# Designing a nanobody against 7,8-dihydroneopterin aldolase

An arginine on a strand of the target, bacterial 7,8-dihydroneopterin aldolase, offers a binder both a long stem to pack against and a charged tip for hydrogen bonds. Nearby lies a helical surface mixing glutamates with nonpolar residues. Every structure and binding outcome described here is computed rather than measured.

Target sequence: MKGTIGLRRLRIDCIVGIHPHEREAVQPLFVDVELDRDFGPAADSESVVDTVDYSEVAAVLSQLAQERRYQLIETFAEEGAALLLERFQGVRAVRMTIAKPQAVPEADAAFVRVERERAT

Starting nanobody: QVQLVESGGGVVQPGRSLRLSCAASGSVSSILLMGWYRQAPGKQRELVASIFVRDGFTNYADSVKGRFTISRDNSKNTMYLQMNSLKPEDTAVYYCYALLRSSGGYSSSKGYDYWGQGTQVTVSS

Predicted structure:
């Protein structure tokens, strides 16, 4: 059985952006992430070993953003999606949206959206 | 397209070292990250280490942290894996891996994965 697991509006407080004030203080990013996978083993066994661990997805993305101190959310999105595919071998595709509420005062948020899939 | 050629595998005693190399050719300017995966008999392929081309940021599996070091020579488009303090459980076929950048900002990614042919590493007394 194929399906999608994900997180909605994961809050990550991190250094992000190119302006001097952005390099000095954390600001929130909000991440929506979807991981496409086969649910067969986990659904049959009700075992977390056979499924994607939501907490691990959150930890990977949070640690990446906090360690890397990205200038562009586009770079975070591209590298984050790549790492999720590396970490979770059963995942065939990742879709990610990163929202930066403080980027444009007149907008609720600026955002980027990426999708990556395995070649096979 | 990217071609990956591994070298450096072999048979060694526990506690010894090996250095794997992976030469990349073709559309190398599009590579986002390179890495090493391994597959032991009867096991699934697992990540060992990876390195981002942009700035050299590295990621390691917990089982190899402190023992293995991934690095890259930009001028030769060659990635290395220095494997120290080898253990019998490190025995596997090691595959070089490259992931290319996807196009565009709001892109539906068409990222491409490329794999080498694999090189055998055997750690036994």
């Amino acid at each position: 059985m194929k399906g999608t697991i994900g997180l909605r509006r994961l809050r990550i407080d991190c250094i992000v952006g190119i302006h001097p004030h952005e390099r000095e203080a954390v600001q929130p990013l909000f991440v929506d992430v979807e991981l496409d996978r086969d649910f067969g083993p986990a659904a049959d066994s009700e075992s977390v070993v056979d499924t994607v661990d939501y907490s691990e997805v959150a930890a990977v993305l949070s640690q990446l953003a906090q360690e890397r101190r990205y200038q562009l959310i586009e770079t975070f999105a591209e590298e984050g999606a790549a790492l999720l595919l590396e970490r979770f071998q059963g995942v065939r595709a990742v879709r990610m949206t990163i929202a930066k509420p403080q980027a444009v005062p007149e907008a609720d948020a600026a955002f980027v959206r990426v999708e990556r899939e395995r070649a096979t | 397209q990217v071609q990956l050629v591994e070298s450096g595998g072999g048979v060694v005693q526990p506690g010894r070292s090996l250095r794997l190399s992976c030469a990349a050719s073709g559309s190398v300017s599009s590579i986002l990250l390179m890495g090493w995966y391994r597959q032991a008999p009867g096991k699934q392929r697992e990540l060992v280490a990876s390195i981002f081309v942009r700035d050299g940021f590295t990621n390691y599996a917990d089982s190899v942290k402190g023992r293995f070091t991934i690095s890259r020579d930009n001028s030769k488009n060659t990635m290395y894996l220095q494997m120290n303090s080898l253990k019998p459980e490190d025995t596997a076929v090691y595959y070089c891996y490259a992931l290319l950048r996807s196009s565009g900002g709001y892109s539906s990614s068409k990222g491409y994965d490329y794999w080498g042919q694999g090189t055998q590493v055997t750690v036994s007394s």

Numbering is sequential along each chain. Initially, the binder's CDR3 loop meets that arginine, Arg116, while its CDR2 loop contacts target Arg68, Glu79, Leu83 and Glu86. Each mutant is made from the running best and compared with it, beginning with the starting nanobody.

## 1. L33F + L99I + G105D

What follows from one substitution in CDR1 and two in CDR3?

Result: Computed binding goes down sharply. Binder Leu99 originally packs against target Ala82 and Arg116, while binder Leu33 and Gly105 make only glancing contacts. The mutant has no reliable pose, and no single substitution can be blamed.

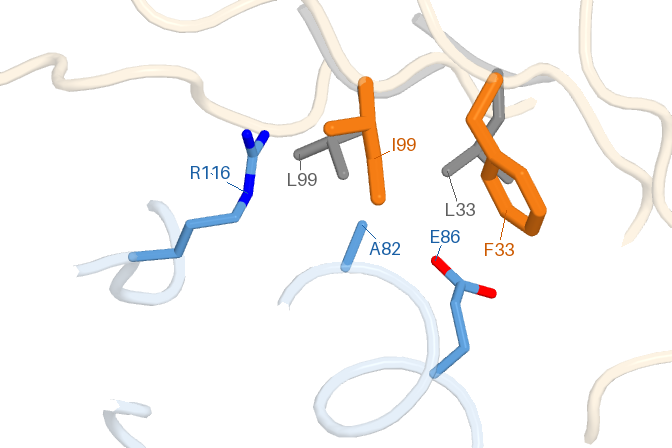
L99I and L33F near target Ala82, Glu86 and Arg116, with old side chains gray, new ones orange and target residues blue. Throughout, dashed lines are the polar contacts of just the one model drawn; the discussion ignores those that don't recur across predictions.

## 2. F57I

Can isoleucine replace this CDR2 phenylalanine?

Result: The mutant is far less likely to bind, by the model. Binder Phe57 rests against target Arg68, and without it the nanobody cannot be placed confidently. A flat ring probably suits arginine's planar charged group better than a branched chain does.

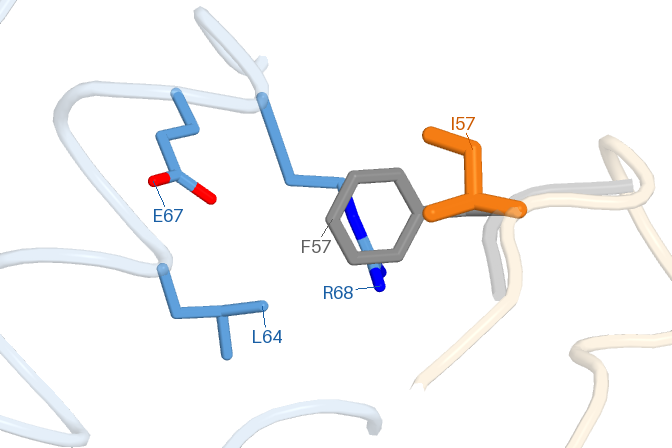
F57I beside target Leu64, Glu67 and Arg68.

## 3. F57I + S108I

What if a CDR3 isoleucine accompanies that substitution?

Result: The pair is predicted to impair binding severely. Binder Ser108 only grazes target Glu115, and replacing it restores no dependable pose. The missing ring remains the simplest explanation.

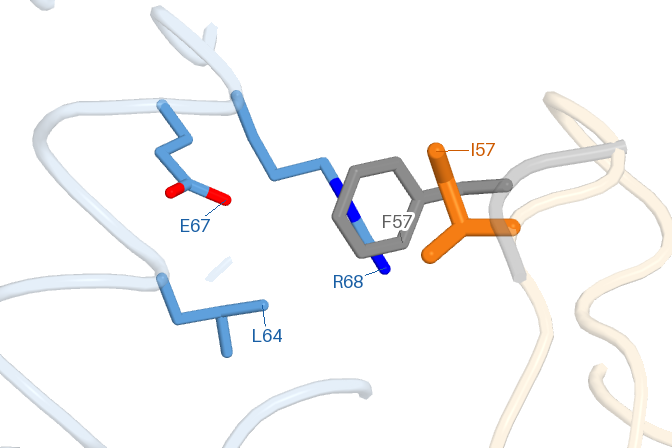
F57I with target Leu64, Glu67 and Arg68.

## 4. F52L + S109A

How do smaller side chains in CDR2 and CDR3 fare?

Result: Computed binding goes down steeply. Binder Phe52 lies against target Glu79 and Leu83, whereas binder Ser109 merely brushes the target's strand. Lost aromatic packing may explain the mutant's uncertain placement, although neither substitution is tested alone.

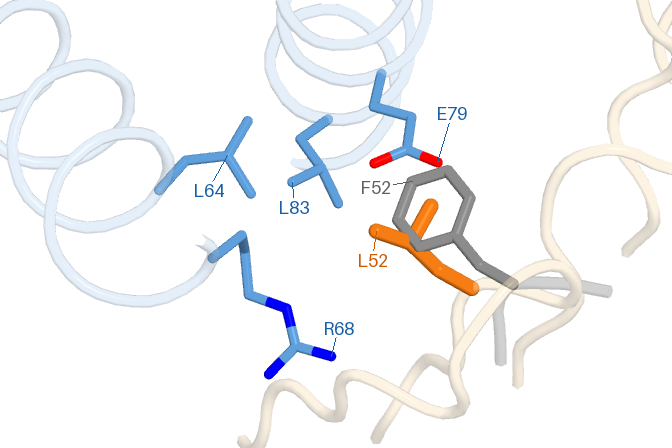
F52L among target Leu64, Arg68, Glu79 and Leu83.

## 5. N59Q

What does lengthening a CDR2 amide by one carbon do?

Result: It is predicted to improve binding, and this mutant becomes the running best. Binder Asn59 hardly reaches target Leu83, but glutamine packs against it, plausibly through its extra length. Elsewhere, binder Leu33, Tyr37 and Phe57 gain contacts, while Arg45 and Ser102 lose backbone hydrogen bonds.

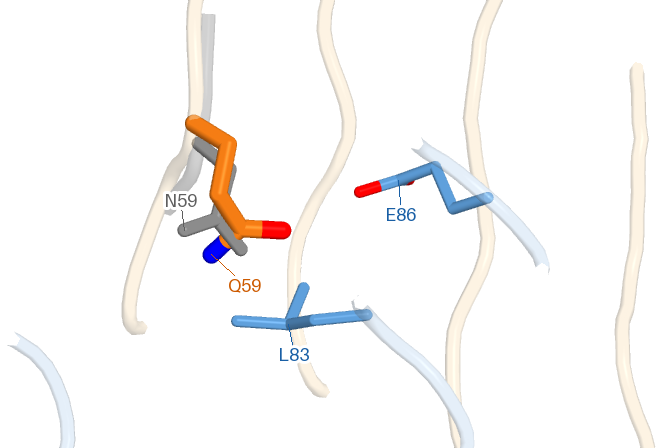
N59Q beside target Leu83 and Glu86.

## 6. F52K + L100Y

What happens with lysine in CDR2 and tyrosine in CDR3?

Result: By the model, this mutant is much less likely to bind. No trustworthy pose emerges. Lysine could complement target Glu79 but sacrifices the ring covering target Leu83. Tyrosine might also disturb the hydrogen bond from binder Leu100's backbone to target Arg116.

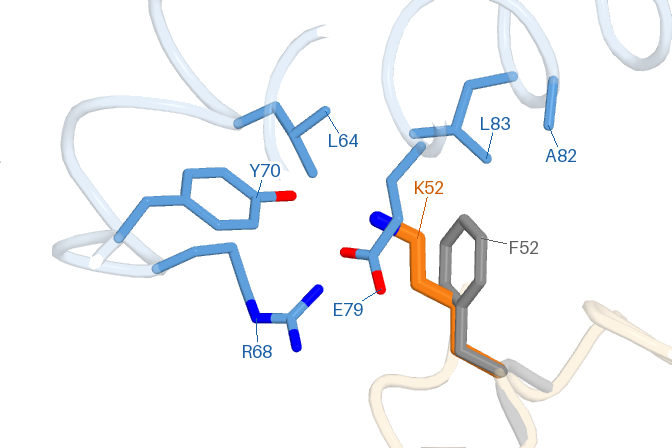
F52K, laid onto the earlier design's pose, with target Leu64, Arg68, Tyr70, Glu79, Ala82 and Leu83.

## 7. L32I + Q59F

How does a leucine isomer in CDR1 combine with a new CDR2 ring?

Result: Computed binding goes down greatly. Binder position 32 still packs against target Glu78, and position 59 against target Leu83. Binder Ser102 loses its hydrogen bond to target Arg116, but the contacts do not readily explain so large a drop.

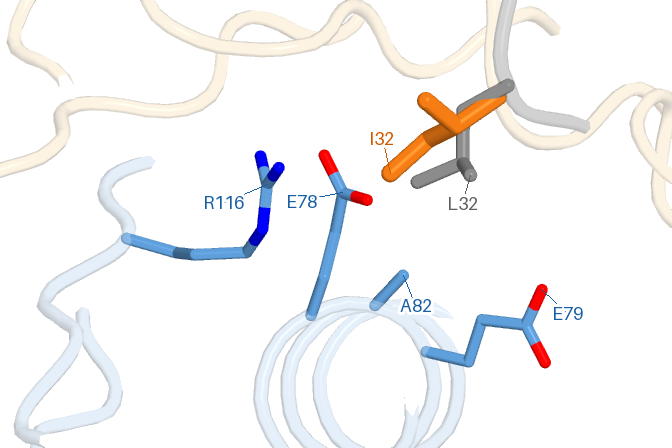
L32I near target Glu78, Glu79, Ala82 and Arg116.

## 8. D113I

What if a CDR3 aspartate becomes nonpolar?

Result: The substitution is predicted to impair binding badly. Binder Asp113's salt bridge with target Arg118 gives way to packing, the pose shifts, and hydrogen bonds to target Arg116 and Glu117 disappear. In this design, the charge pair apparently steadies the loop.

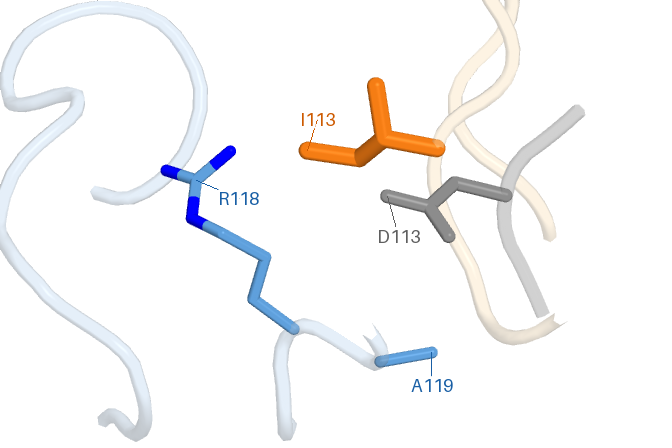
D113I beside target Arg118 and Ala119.

## 9. S50I

What comes of exchanging a CDR2 serine for isoleucine?

Result: Computed binding stays about level, and the running best is retained. Binder Ser50's hydrogen bond to target Glu86 vanishes, and isoleucine just skims target Leu83. Binder Tyr37 gains a hydrogen bond to that glutamate's side chain while losing other contacts, which may compensate.

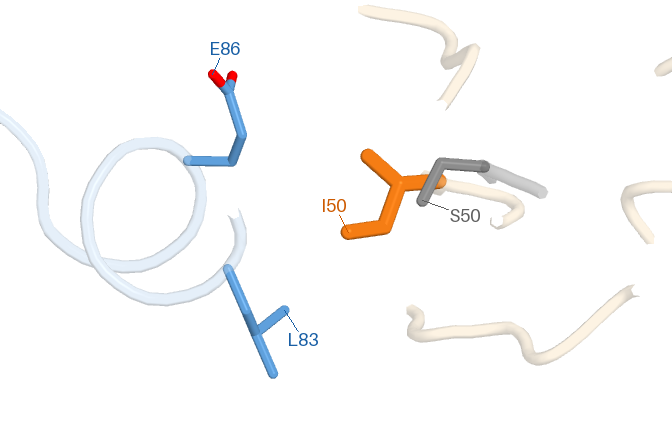
S50I near target Leu83 and Glu86.

## 10. L32N

Can a similarly sized polar residue replace this CDR1 leucine?

Result: The model makes this mutant far less likely to bind. Binder Leu32 leans on target Glu78, while asparagine leaves the pose unresolved. Leucine's shape and nonpolar surface may suit the glutamate's carbon stem.

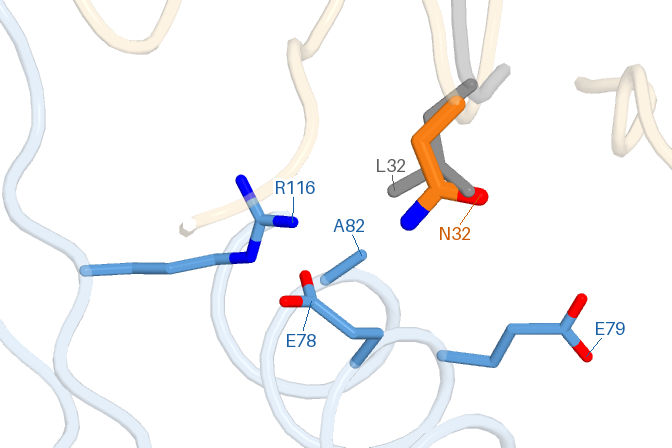
L32N among target Glu78, Glu79, Ala82 and Arg116.

## 11. Y97N + S102L

What if CDR3 loses a tyrosine and acquires a leucine?

Result: Computed binding goes up, and both substitutions enter the running best. Binder Ser102's hydrogen bond to target Arg116 is replaced by leucine packing across target Glu78, Val114 and Arg116, plus a backbone hydrogen bond to Glu78. Binder position 97 goes from grazing target Arg118 to no consistent contact. Leucine seems the likelier contributor, but is not isolated.

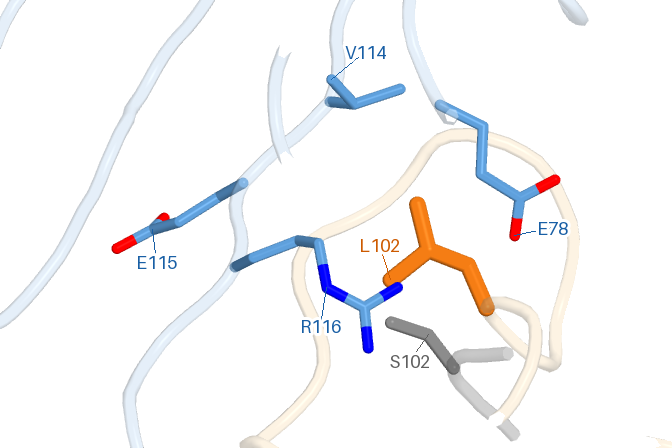
S102L with target Glu78, Val114, Glu115 and Arg116.

## 12. L99M + R101K + D113I

How do these CDR3 substitutions fare together?

Result: They are predicted to improve binding, and all are carried forward. Binder Met99 keeps leucine's contact with target Ala82 and trades Arg116 for Leu85 and Glu86. Binder Lys101 largely gives up arginine's packing against target Glu78. Binder Ile113 rests on target Arg118 and pairs backbones with target Ala119.

Unlike in mutant 8, Asp113 has no salt bridge left to lose, which may explain why isoleucine is now tolerated. The credit cannot be divided.

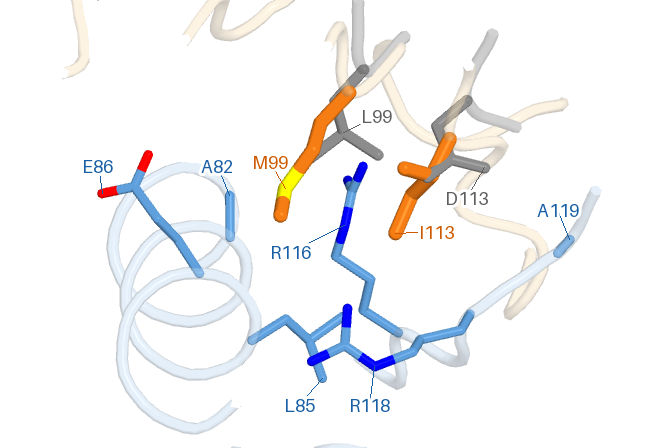
L99M and D113I with target Ala82, Leu85, Glu86, Arg116, Arg118 and Ala119.

## 13. G111V

What does giving this CDR3 glycine a side chain do?

Result: Computed binding goes down. Valine preserves the backbone pairing with target Glu117 and Ala119 and adds packing against target Arg116. However, binder Leu32 leaves target Glu78, and binder Arg45 loses its hydrogen bonds to target Gln89. Accommodating the bulk may disturb the wider interface.

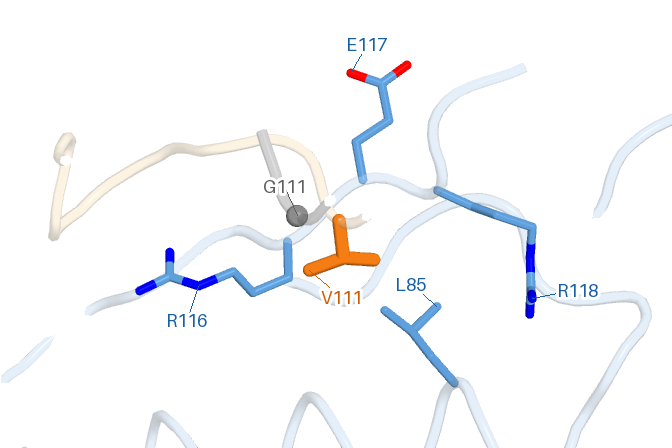
G111V near target Leu85, Arg116, Glu117 and Arg118.

## 14. L33H + S50Y

What happens when rings enter both CDR1 and CDR2?

Result: The mutant is much less likely to bind, by the model. Binder Leu33 packs against target Ala82 and Glu86, and binder Ser50 hydrogen-bonds to the same glutamate. The replacements yield no credible pose, perhaps because they crowd this helix.

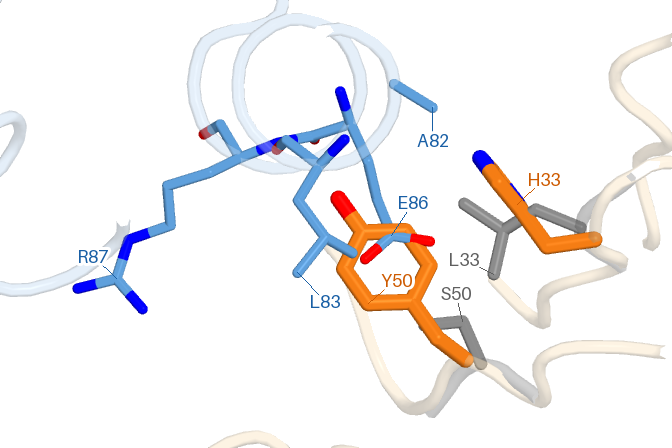
L33H and S50Y, laid onto the earlier design's pose, with target Ala82, Leu83, Glu86 and Arg87.

## 15. M99P

How does proline compare with the CDR3 methionine?

Result: It is predicted to impair binding greatly. Packing against target Ala82, Leu85 and Glu86 dwindles to faint contact with Glu86 and Arg116. Proline's short reach and constrained backbone probably both contribute.

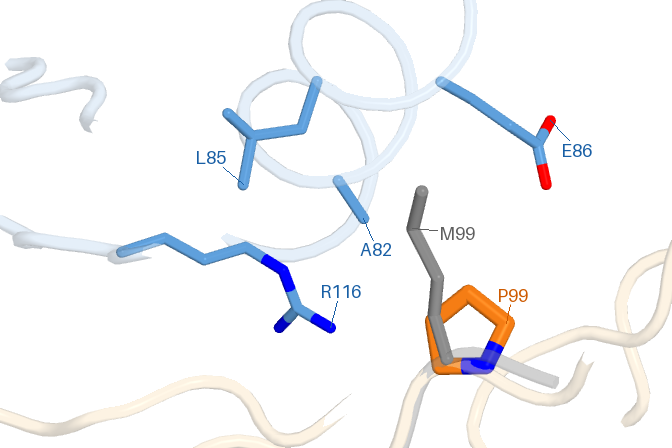
M99P beside target Ala82, Leu85, Glu86 and Arg116.

## 16. Q59N

What if the original CDR2 asparagine returns?

Result: Computed binding goes down. The shorter amide only brushes target Leu83 and Glu86, and some contacts with target Gln89 and Ala119 are lost elsewhere. With mutant 5, this suggests that glutamine's reach matters in both backgrounds.

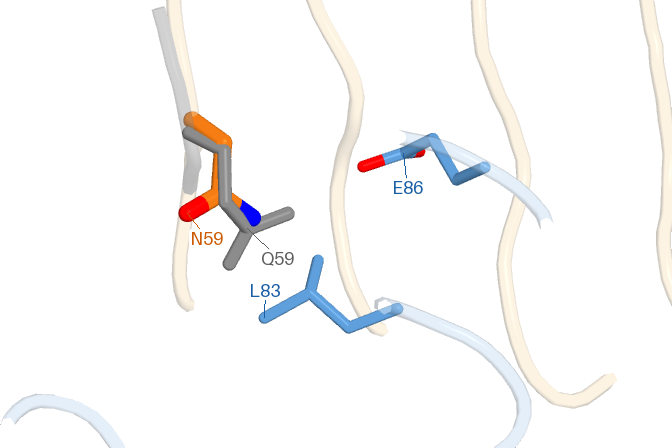
Q59N near target Leu83 and Glu86.

## The overall best design

Mutant 12, carrying N59Q + Y97N + L99M + R101K + S102L + D113I, is the overall best. By the model, it is far more likely to bind than the starting nanobody, and its interface is confidently predicted.

Final sequence: QVQLVESGGGVVQPGRSLRLSCAASGSVSSILLMGWYRQAPGKQRELVASIFVRDGFTQYADSVKGRFTISRDNSKNTMYLQMNSLKPEDTAVYYCNAMLKLSGGYSSSKGYIYWGQGTQVTVSS

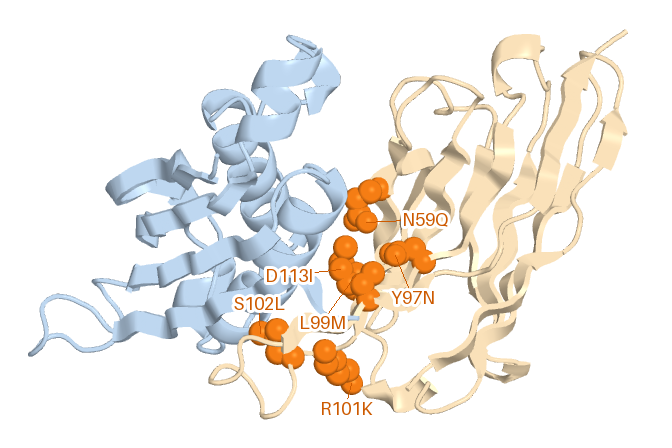
The final complex, with the target pale blue, the binder pale orange and side chains that differ from the start as orange spheres.

## What this target wants

Against the target's helices, the predictions favor aromatic rings at binder positions 52 and 57, covering target Leu83 and Arg68 respectively. They also favor binder Leu32 against target Glu78, Gln59 reaching target Leu83, and Met99 spanning target Ala82, Leu85 and Glu86. Binder Arg54 and Asp55 supply salt bridges, though neither is varied.

Along the target's strand, the favored binder pairs backbones through Ser109, Gly111 and Ile113, with nonpolar Leu102 and Ile113 against target Arg116 and Arg118. Support for binder Met99, Leu102 and Ile113 comes only from combined substitutions.

The predictions argue against removing the CDR2 rings, placing asparagine at binder position 32 or 59, proline at 99 or valine at 111, and replacing Asp113 while it holds a salt bridge.